Variants of an antibody Fv against a Thermomonosporaceae sigma factor domain protein

The target was the RNA polymerase sigma factor 70 region 4 type 2 domain-containing protein from Thermomonosporaceae.

Target sequence: MGKNTGSFAPGLPGERMRPAVVARAFQTLPSVHREILTETVFRERSVNEAAASLGVPVDVVKVRVYHALRALSTALDAPRPTA

Starting Fv, numbered sequentially along each chain: VH: EVQLVESGGGLVQPGGSLRLSCAASGFISSNVHANWVRQAPGKGLEWVGEIFNFRVILTTHYAESVKGRFTISRDDSKNSLYLQMNSLKTEDTAVYYCARVNFSLSGGILEVKIGGPWGQGTTVTVSS VL: DIVMTQTPLSLSVTPGQPASISCKSSQSLLDSDGKTYLNWVLQKPGQSPQRLIYEVSNRSSGVPDRFSGSGSGTDFTLKISRVEAEDVGVYYCMQDLRGYTFGQGTKLEIK

The predicted pose of the binder on its target:
Amino acid sequence: MGKNTGSFAPGLPGERMRPAVVARAFQTLPSVHREILTETVFRERSVNEAAASLGVPVDVVKVRVYHALRALSTALDAPRPTA
Amino acid sequence: EVQLVESGGGLVQPGGSLRLSCAASGFISSNVHANWVRQAPGKGLEWVGEIFNFRVILTTHYAESVKGRFTISRDDSKNSLYLQMNSLKTEDTAVYYCARVNFSLSGGILEVKIGGPWGQGTTVTVSS
Amino acid sequence: DIVMTQTPLSLSVTPGQPASISCKSSQSLLDSDGKTYLNWVLQKPGQSPQRLIYEVSNRSSGVPDRFSGSGSGTDFTLKISRVEAEDVGVYYCMQDLRGYTFGQGTKLEIK
Repeated sequence: MGKNTGSFAPGLPGERMRPAVVARAFQTLPSVHREILTETVFRERSVNEAAASLGVPVDVVKVRVYHALRALSTALDAPRPTA
Repeated sequence: EVQLVESGGGLVQPGGSLRLSCAASGFISSNVHANWVRQAPGKGLEWVGEIFNFRVILTTHYAESVKGRFTISRDDSKNSLYLQMNSLKTEDTAVYYCARVNFSLSGGILEVKIGGPWGQGTTVTVSS
Repeated sequence: DIVMTQTPLSLSVTPGQPASISCKSSQSLLDSDGKTYLNWVLQKPGQSPQRLIYEVSNRSSGVPDRFSGSGSGTDFTLKISRVEAEDVGVYYCMQDLRGYTFGQGTKLEIK
């Protein structure tokens, strides 16, 4: 596979979501998902730090990260709104 | 679009073992959510299991029909995921598909690379 | 385990006519986050499966707007407003609330 400028042909390294698309998808998430992603992804807190900050057990943090990233990836797979 | 290639299928006797591979081009990251799904001849889709890895979080889950016999693992140096299948049974005969999403976090920016449709699959035949 | 039941298991449709597929889950797919974890997957002849709809009604990238999903709780519907020749294949509903479970599939054929 090779690179193709201005093309979607086979050989592209893969589809990266543009920052604006990721940010828009993030804003569509329920607050519990946005909260856990803010702590563990955007602030890069450890699971233990996020647990302490949110006042929940570590196992809850792990489950929330799993569900939040699952939800984000599913939202990124959605058609873009059209005006 | 991420292209996925499943490989490692073949003919094996009951009780045998196989290791399937799922390789993706491009985006190299240990942070991955992936699923294995299979389809027996003339049958519908059946979920086999998942691996979710994000930073220090590693979670695997398996369908009851394969629990204890199948293990999903990853090799970040090859950007590959594996399905280790042990104690194979004739009912494990199927085409096996892989689907994955990769994440990369750098400087507070989250990159997401979504694998497109599942790959073309790799066939496992368990027969005496 | 959450059981997914589809009806009908087979459809034969004249091009241009609508189609409707029902899916019922043995448990509510609504989670405490307010989202309902119901997906529709299409496997075209000789191709790998692909996701059409996620979270009940959201179309995946590149899916035509003649496909629409609806439902809540345990009862869900996929509709195709006007069936086209390229729509042939097997349609599965799938839950991803607890593990993953597929329905038996609905085979769509053109008359």

All structures and binding effects described here were computed, and experiments would be needed to confirm them.

With heavy-chain Phe52Arg in place, predicted binding was far weaker than for the starting design, the initial baseline. In CDR-H2, the phenylalanine had rested against target Tyr66 and Leu69, whereas the variant could not be placed reliably. A charged side chain was probably a poor partner for this hydrophobic helical surface.

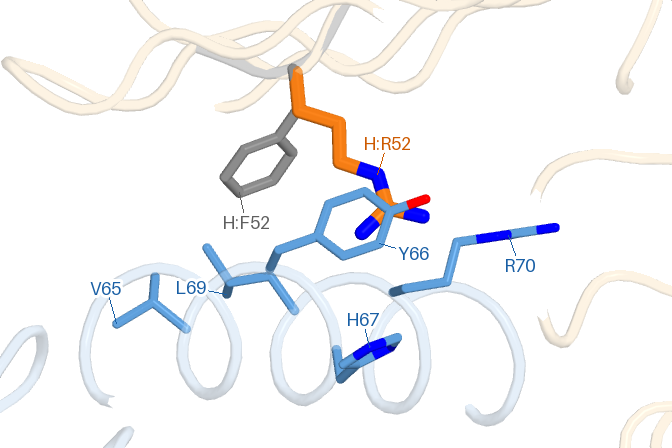
Heavy-chain Phe52Arg overlaid on the baseline pose near target Tyr66 and Leu69, with the old side chain gray, the new one orange and target residues blue. Dashes in these pictures mark polar contacts in a single prediction; some don't hold up in repeat predictions, and the text doesn't count them.

Predicted affinity after heavy-chain Arg55Pro and Lys113Trp stood far below that of the baseline. Arg55 had hydrogen-bonded to the backbone of target Thr40 and Arg45, while Lys113 had only grazed target Glu15. No dependable pose emerged. Proline cannot donate those hydrogen bonds, although the effects of the two edits could not be separated.

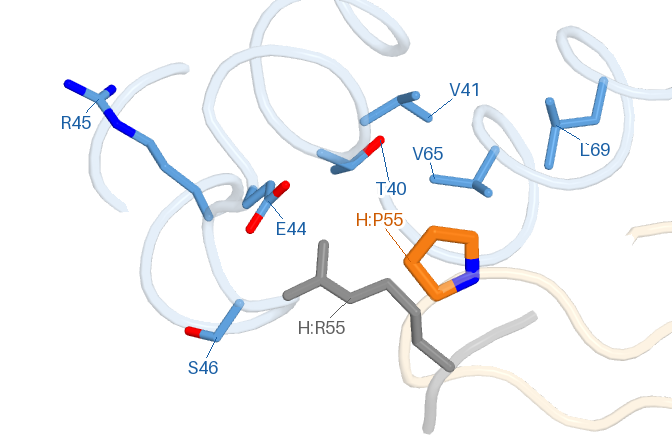
Heavy-chain Arg55Pro overlaid on the baseline pose near target Thr40, Glu44 and Arg45.

With heavy-chain Lys113Asp, the binder was predicted to underperform the baseline by a wide margin, and its position on the target became uncertain. The marginal contact between this CDR-H3 lysine and target Glu15 did not explain so large a loss.

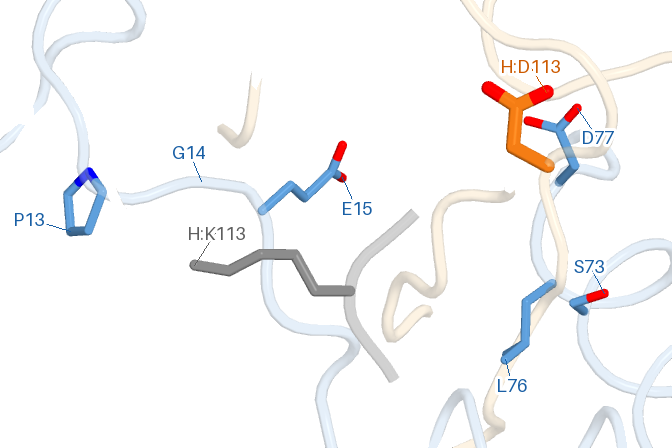
Heavy-chain Lys113Asp overlaid on the baseline pose near target Glu15 and Asp77.

Heavy-chain Arg55Ser made computed binding far weaker than for the baseline and left no convincing pose. Serine was probably too short to reach the backbone of target Thr40 and Arg45, suggesting that the arginine mattered in its own right.

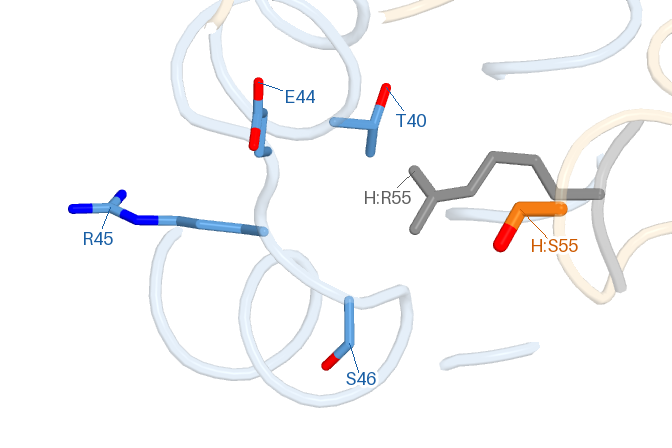
Heavy-chain Arg55Ser beside target Thr40, Glu44 and Arg45.

Modelled affinity after heavy-chain Val56Asp stood above that of the baseline. The aspartate kept the valine's contact with target Val47 and added a hydrogen bond to its backbone, plausibly because a carboxylate suits an exposed amide at the start of a helix. The pose also shifted, and light-chain Arg51 met target Phe8, so the gain may not have been purely local. This variant became the baseline.

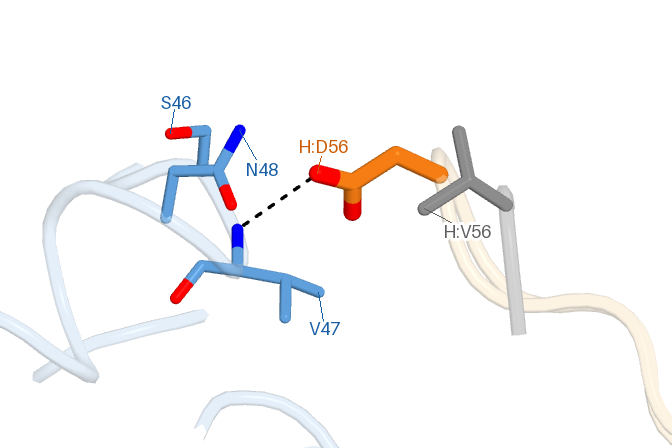
Heavy-chain Val56Asp beside target Ser46, Val47 and Asn48.

With heavy-chain Arg55Pro and Ile114Pro, the binder was expected to underperform the baseline. Arg55 had hydrogen-bonded to the backbone of target Thr40, Glu44 and Arg45; in a different pose, Pro55 lay against target Val41 and Leu69. Ile114 had touched target Ser7 and Met17 and paired backbones with Glu15, but Pro114 made no lasting contact. Both edits removed hydrogen-bond donors, and either could have been responsible.

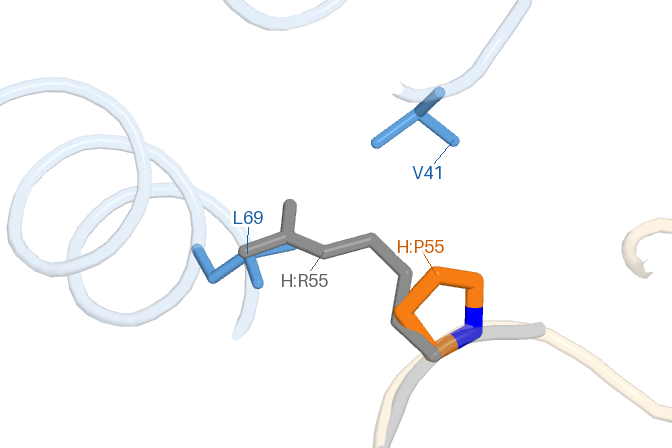
Heavy-chain Arg55Pro near target Val41 and Leu69, with the baseline overlaid on the variant's pose.

With heavy-chain Pro117Asp in place, predicted binding was much weaker than for the baseline. The proline had sat against target Ser7 and Phe8, and the variant had no well-defined placement. A carboxylate may have suited the aromatic neighbour less well than the rigid, nonpolar ring had.

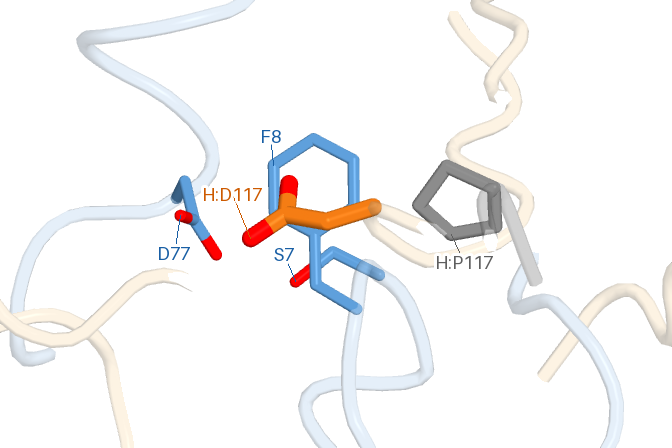
Heavy-chain Pro117Asp overlaid on the baseline pose near target Ser7, Phe8 and Asp77.

Computed affinity after heavy-chain Arg55Pro and Val112Ile fell far below the baseline, without a trustworthy pose. Val112 had paired backbones with target Met17 and nestled among Met17, Val22 and Leu76. Isoleucine might have crowded this site, but losing the Arg55 hydrogen bonds could have been enough.

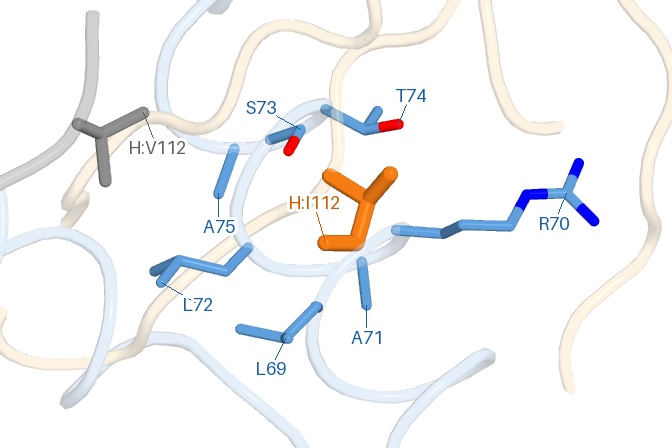
Heavy-chain Val112Ile overlaid on the baseline pose near target Leu69 through Ala75.

Carrying heavy-chain Gly108His and Pro117Thr, the binder was predicted to trail the baseline badly. The Gly108 backbone had hydrogen-bonded to target Glu44, and Pro117 had contacted target Ser7 and Phe8. Replacing either glycine or proline could have reshaped CDR-H3, but the modelled complex was too uncertain to tell.

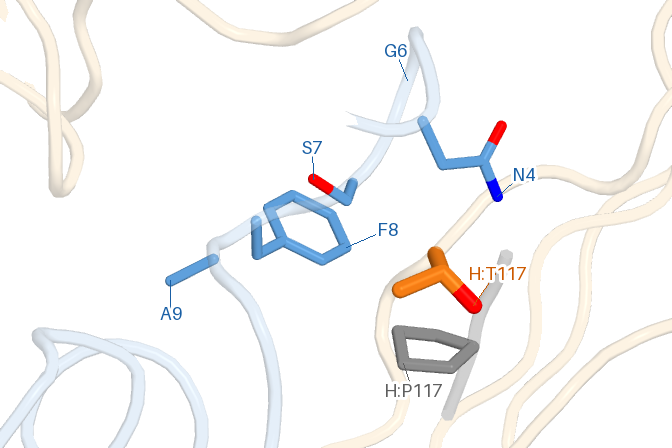
Heavy-chain Pro117Thr beside target Ser7 and Phe8.

With heavy-chain Val32Ala and light-chain Asp33Asn, modelled binding was far weaker than for the baseline. Heavy-chain position 32 made no persistent target contact before or after. Light-chain Asp33 had hydrogen-bonded to target His33, which the asparagine failed to engage. The pose shifted, separating heavy-chain Val112 from its packing against target Met17 and Val22, and light-chain Lys35 from target Pro30. The lost hydrogen bond or altered packing within the antibody could have been the cause.

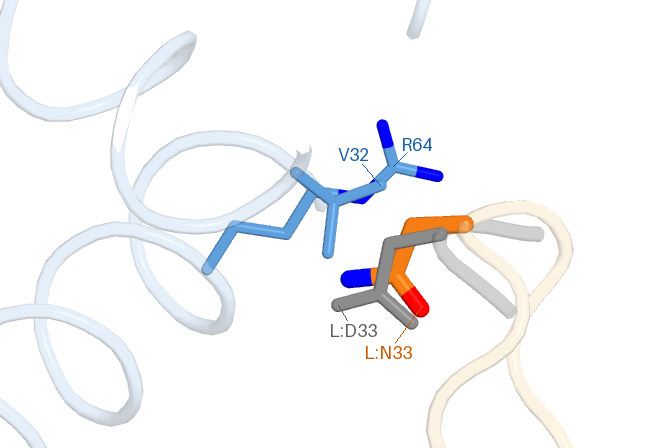
Light-chain Asp33Asn near target Val32 and Arg64, with the baseline overlaid on the variant's pose.

Predicted affinity after heavy-chain Lys113Asp, now made on the Val56Asp background, stood above that of the baseline. In this baseline the lysine lay against target Arg16, bringing positive charges together. Aspartate preserved the contact and formed a salt bridge. The earlier shift in pose probably explained why a previously damaging edit now helped, and it was carried forward.

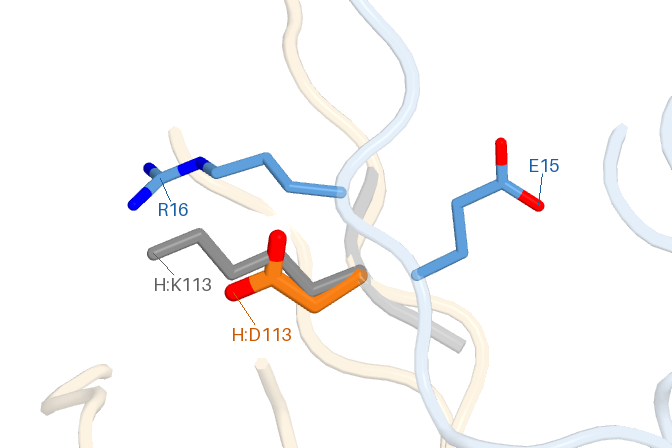
Heavy-chain Lys113Asp beside target Glu15 and Arg16.

With heavy-chain Arg55His and Glu111Asp, the binder was computed to underperform the baseline. His55 only brushed target Thr40 and Arg45, lacking the arginine's hydrogen bonds to the target backbone. Glu111 had leaned on target Pro19, whereas Asp111 scarcely reached it or Met17. Shortening either side chain may have accounted for the loss.

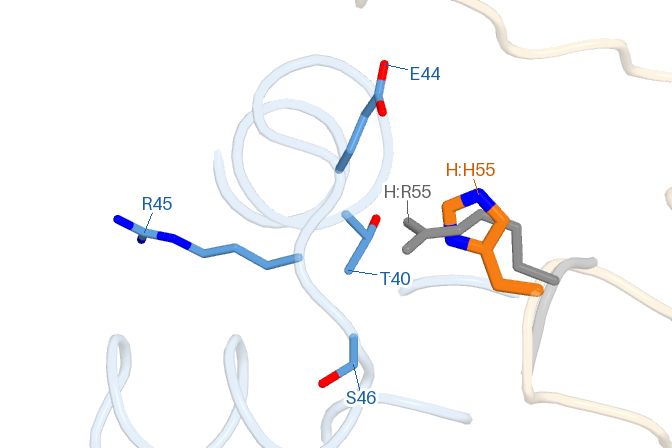
Heavy-chain Arg55His beside target Thr40, Glu44 and Arg45.

Heavy-chain Gly108Arg and Ile114Pro together left predicted binding far weaker than for the baseline, with no reliable placement. Both original residues had formed hydrogen bonds through their backbones, Gly108 to target Glu44 and Ile114 to target Glu15. Added bulk at the first site or the missing amide hydrogen at the second may have disrupted that arrangement.

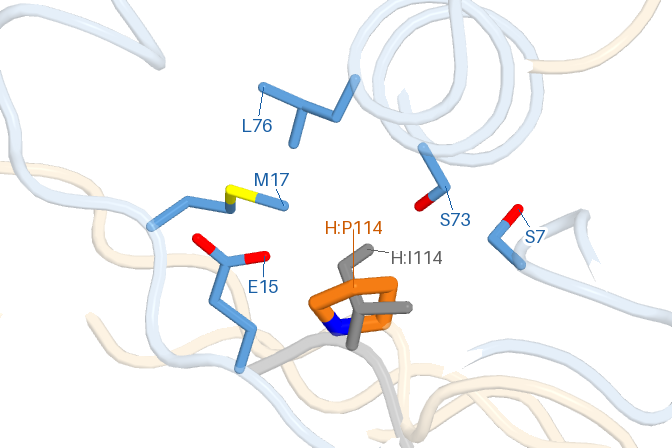
Heavy-chain Ile114Pro overlaid on the baseline pose near target Glu15, Met17 and Leu76.

Expected affinity after heavy-chain Phe52Asn stood far below that of the baseline. The ring had covered target Val65, Tyr66 and Leu69, and the variant's pose was unresolved. A small polar residue had thus failed as a long charged one had, pointing to a need for hydrophobic bulk.

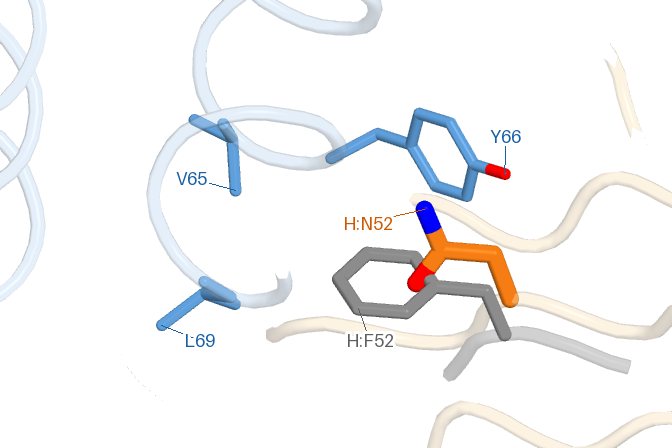
Heavy-chain Phe52Asn beside target Val65, Tyr66 and Leu69.

With heavy-chain Ile114Lys and Gly115Tyr, the binder was predicted to outbind the baseline. Lys114 retained the backbone pairing with target Glu15 and the contact with Met17, and traded contacts with target Ser7 and Leu76 for a hydrogen bond to Ser73 and a salt bridge with Asp77. Its nonpolar stem and charged tip seemed suited to this mixed surface. Tyr115 rested on target Gly14, which the glycine had hardly reached. The pose shifted as well, pairing heavy-chain framework Leu4 with the backbone of target Leu12. Neither edit could be credited alone, and both entered the baseline.

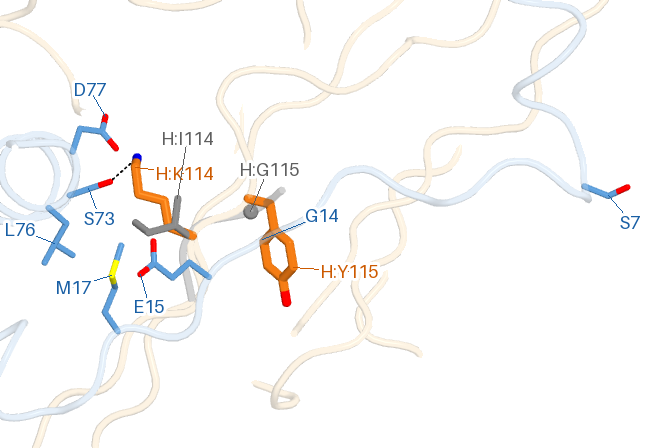
Heavy-chain Ile114Lys and Gly115Tyr beside target Gly14, Glu15, Met17, Ser73 and Asp77.

With heavy-chain Phe54Leu in place, computed binding was far weaker than for the baseline. Phenylalanine had spanned target Val41 and Leu69, whereas leucine touched Val65 and Leu69, and heavy-chain Glu111 lost contact with target Pro19. Hydrophobicity alone seemed insufficient without the ring's reach between the two helices.

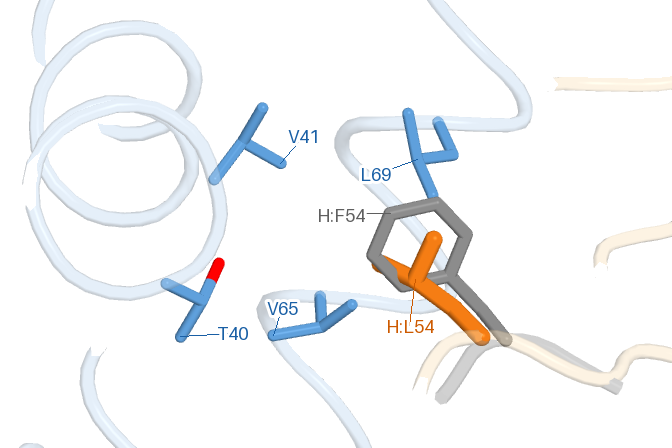
Heavy-chain Phe54Leu beside target Val41, Val65 and Leu69.

Modelled affinity after heavy-chain Asp113Ser stood below that of the baseline. Serine merely skimmed target Glu15 and Arg16, and the salt bridge disappeared, as did heavy-chain Gly107's hydrogen bond to target Glu44 and packing against target Leu12 and Pro19. This supported a preference for negative charge opposite target Arg16.

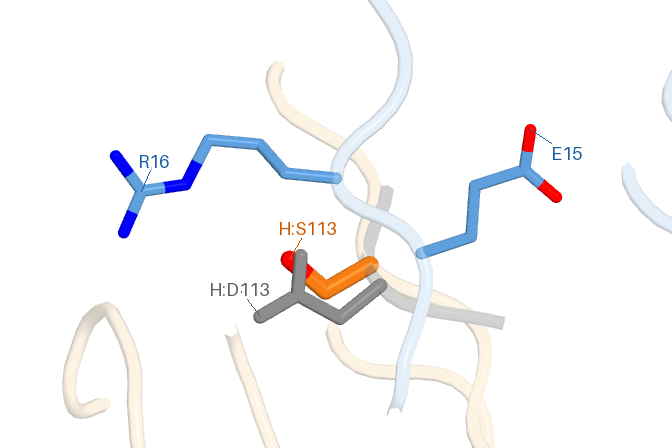
Heavy-chain Asp113Ser beside target Glu15 and Arg16.

The best design overall carried heavy-chain Val56Asp, Lys113Asp, Ile114Lys and Gly115Tyr, with the light chain unchanged. It was predicted to bind far better than the starting Fv, through a confidently modelled interface.

Final sequence: VH: EVQLVESGGGLVQPGGSLRLSCAASGFISSNVHANWVRQAPGKGLEWVGEIFNFRDILTTHYAESVKGRFTISRDDSKNSLYLQMNSLKTEDTAVYYCARVNFSLSGGILEVDKYGPWGQGTTVTVSS VL: DIVMTQTPLSLSVTPGQPASISCKSSQSLLDSDGKTYLNWVLQKPGQSPQRLIYEVSNRSSGVPDRFSGSGSGTDFTLKISRVEAEDVGVYYCMQDLRGYTFGQGTKLEIK

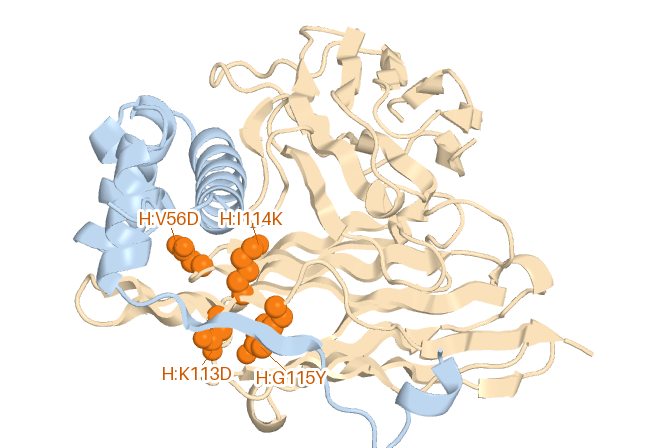
The final complex, with the target pale blue, the binder pale orange and side chains that differ from the start as orange spheres.

Taken together, the predictions favored aromatic side chains at heavy-chain positions 52 and 54, over target Val41, Val65, Tyr66 and Leu69. Beside them, they favored hydrogen bonds to the target backbone, from arginine at heavy-chain 55 near target Glu44 and aspartate at heavy-chain 56 near target Val47. In CDR-H3, the preferred design paired the backbones of heavy-chain 112 and 114 with target Met17 and Glu15. An acid suited heavy-chain 113 provided that it faced target Arg16, and heavy-chain Lys114 and Tyr115 were favored as a pair, reaching target Asp77 and Gly14.

The predictions argued against polar residues at heavy-chain 52, leucine at 54, shorter replacements for arginine at 55 and aspartate at 117. Proline at heavy-chain 114, bulky residues at heavy-chain 108 and loss of light-chain Asp33 also looked best avoided, although those edits were seen only in combination with others.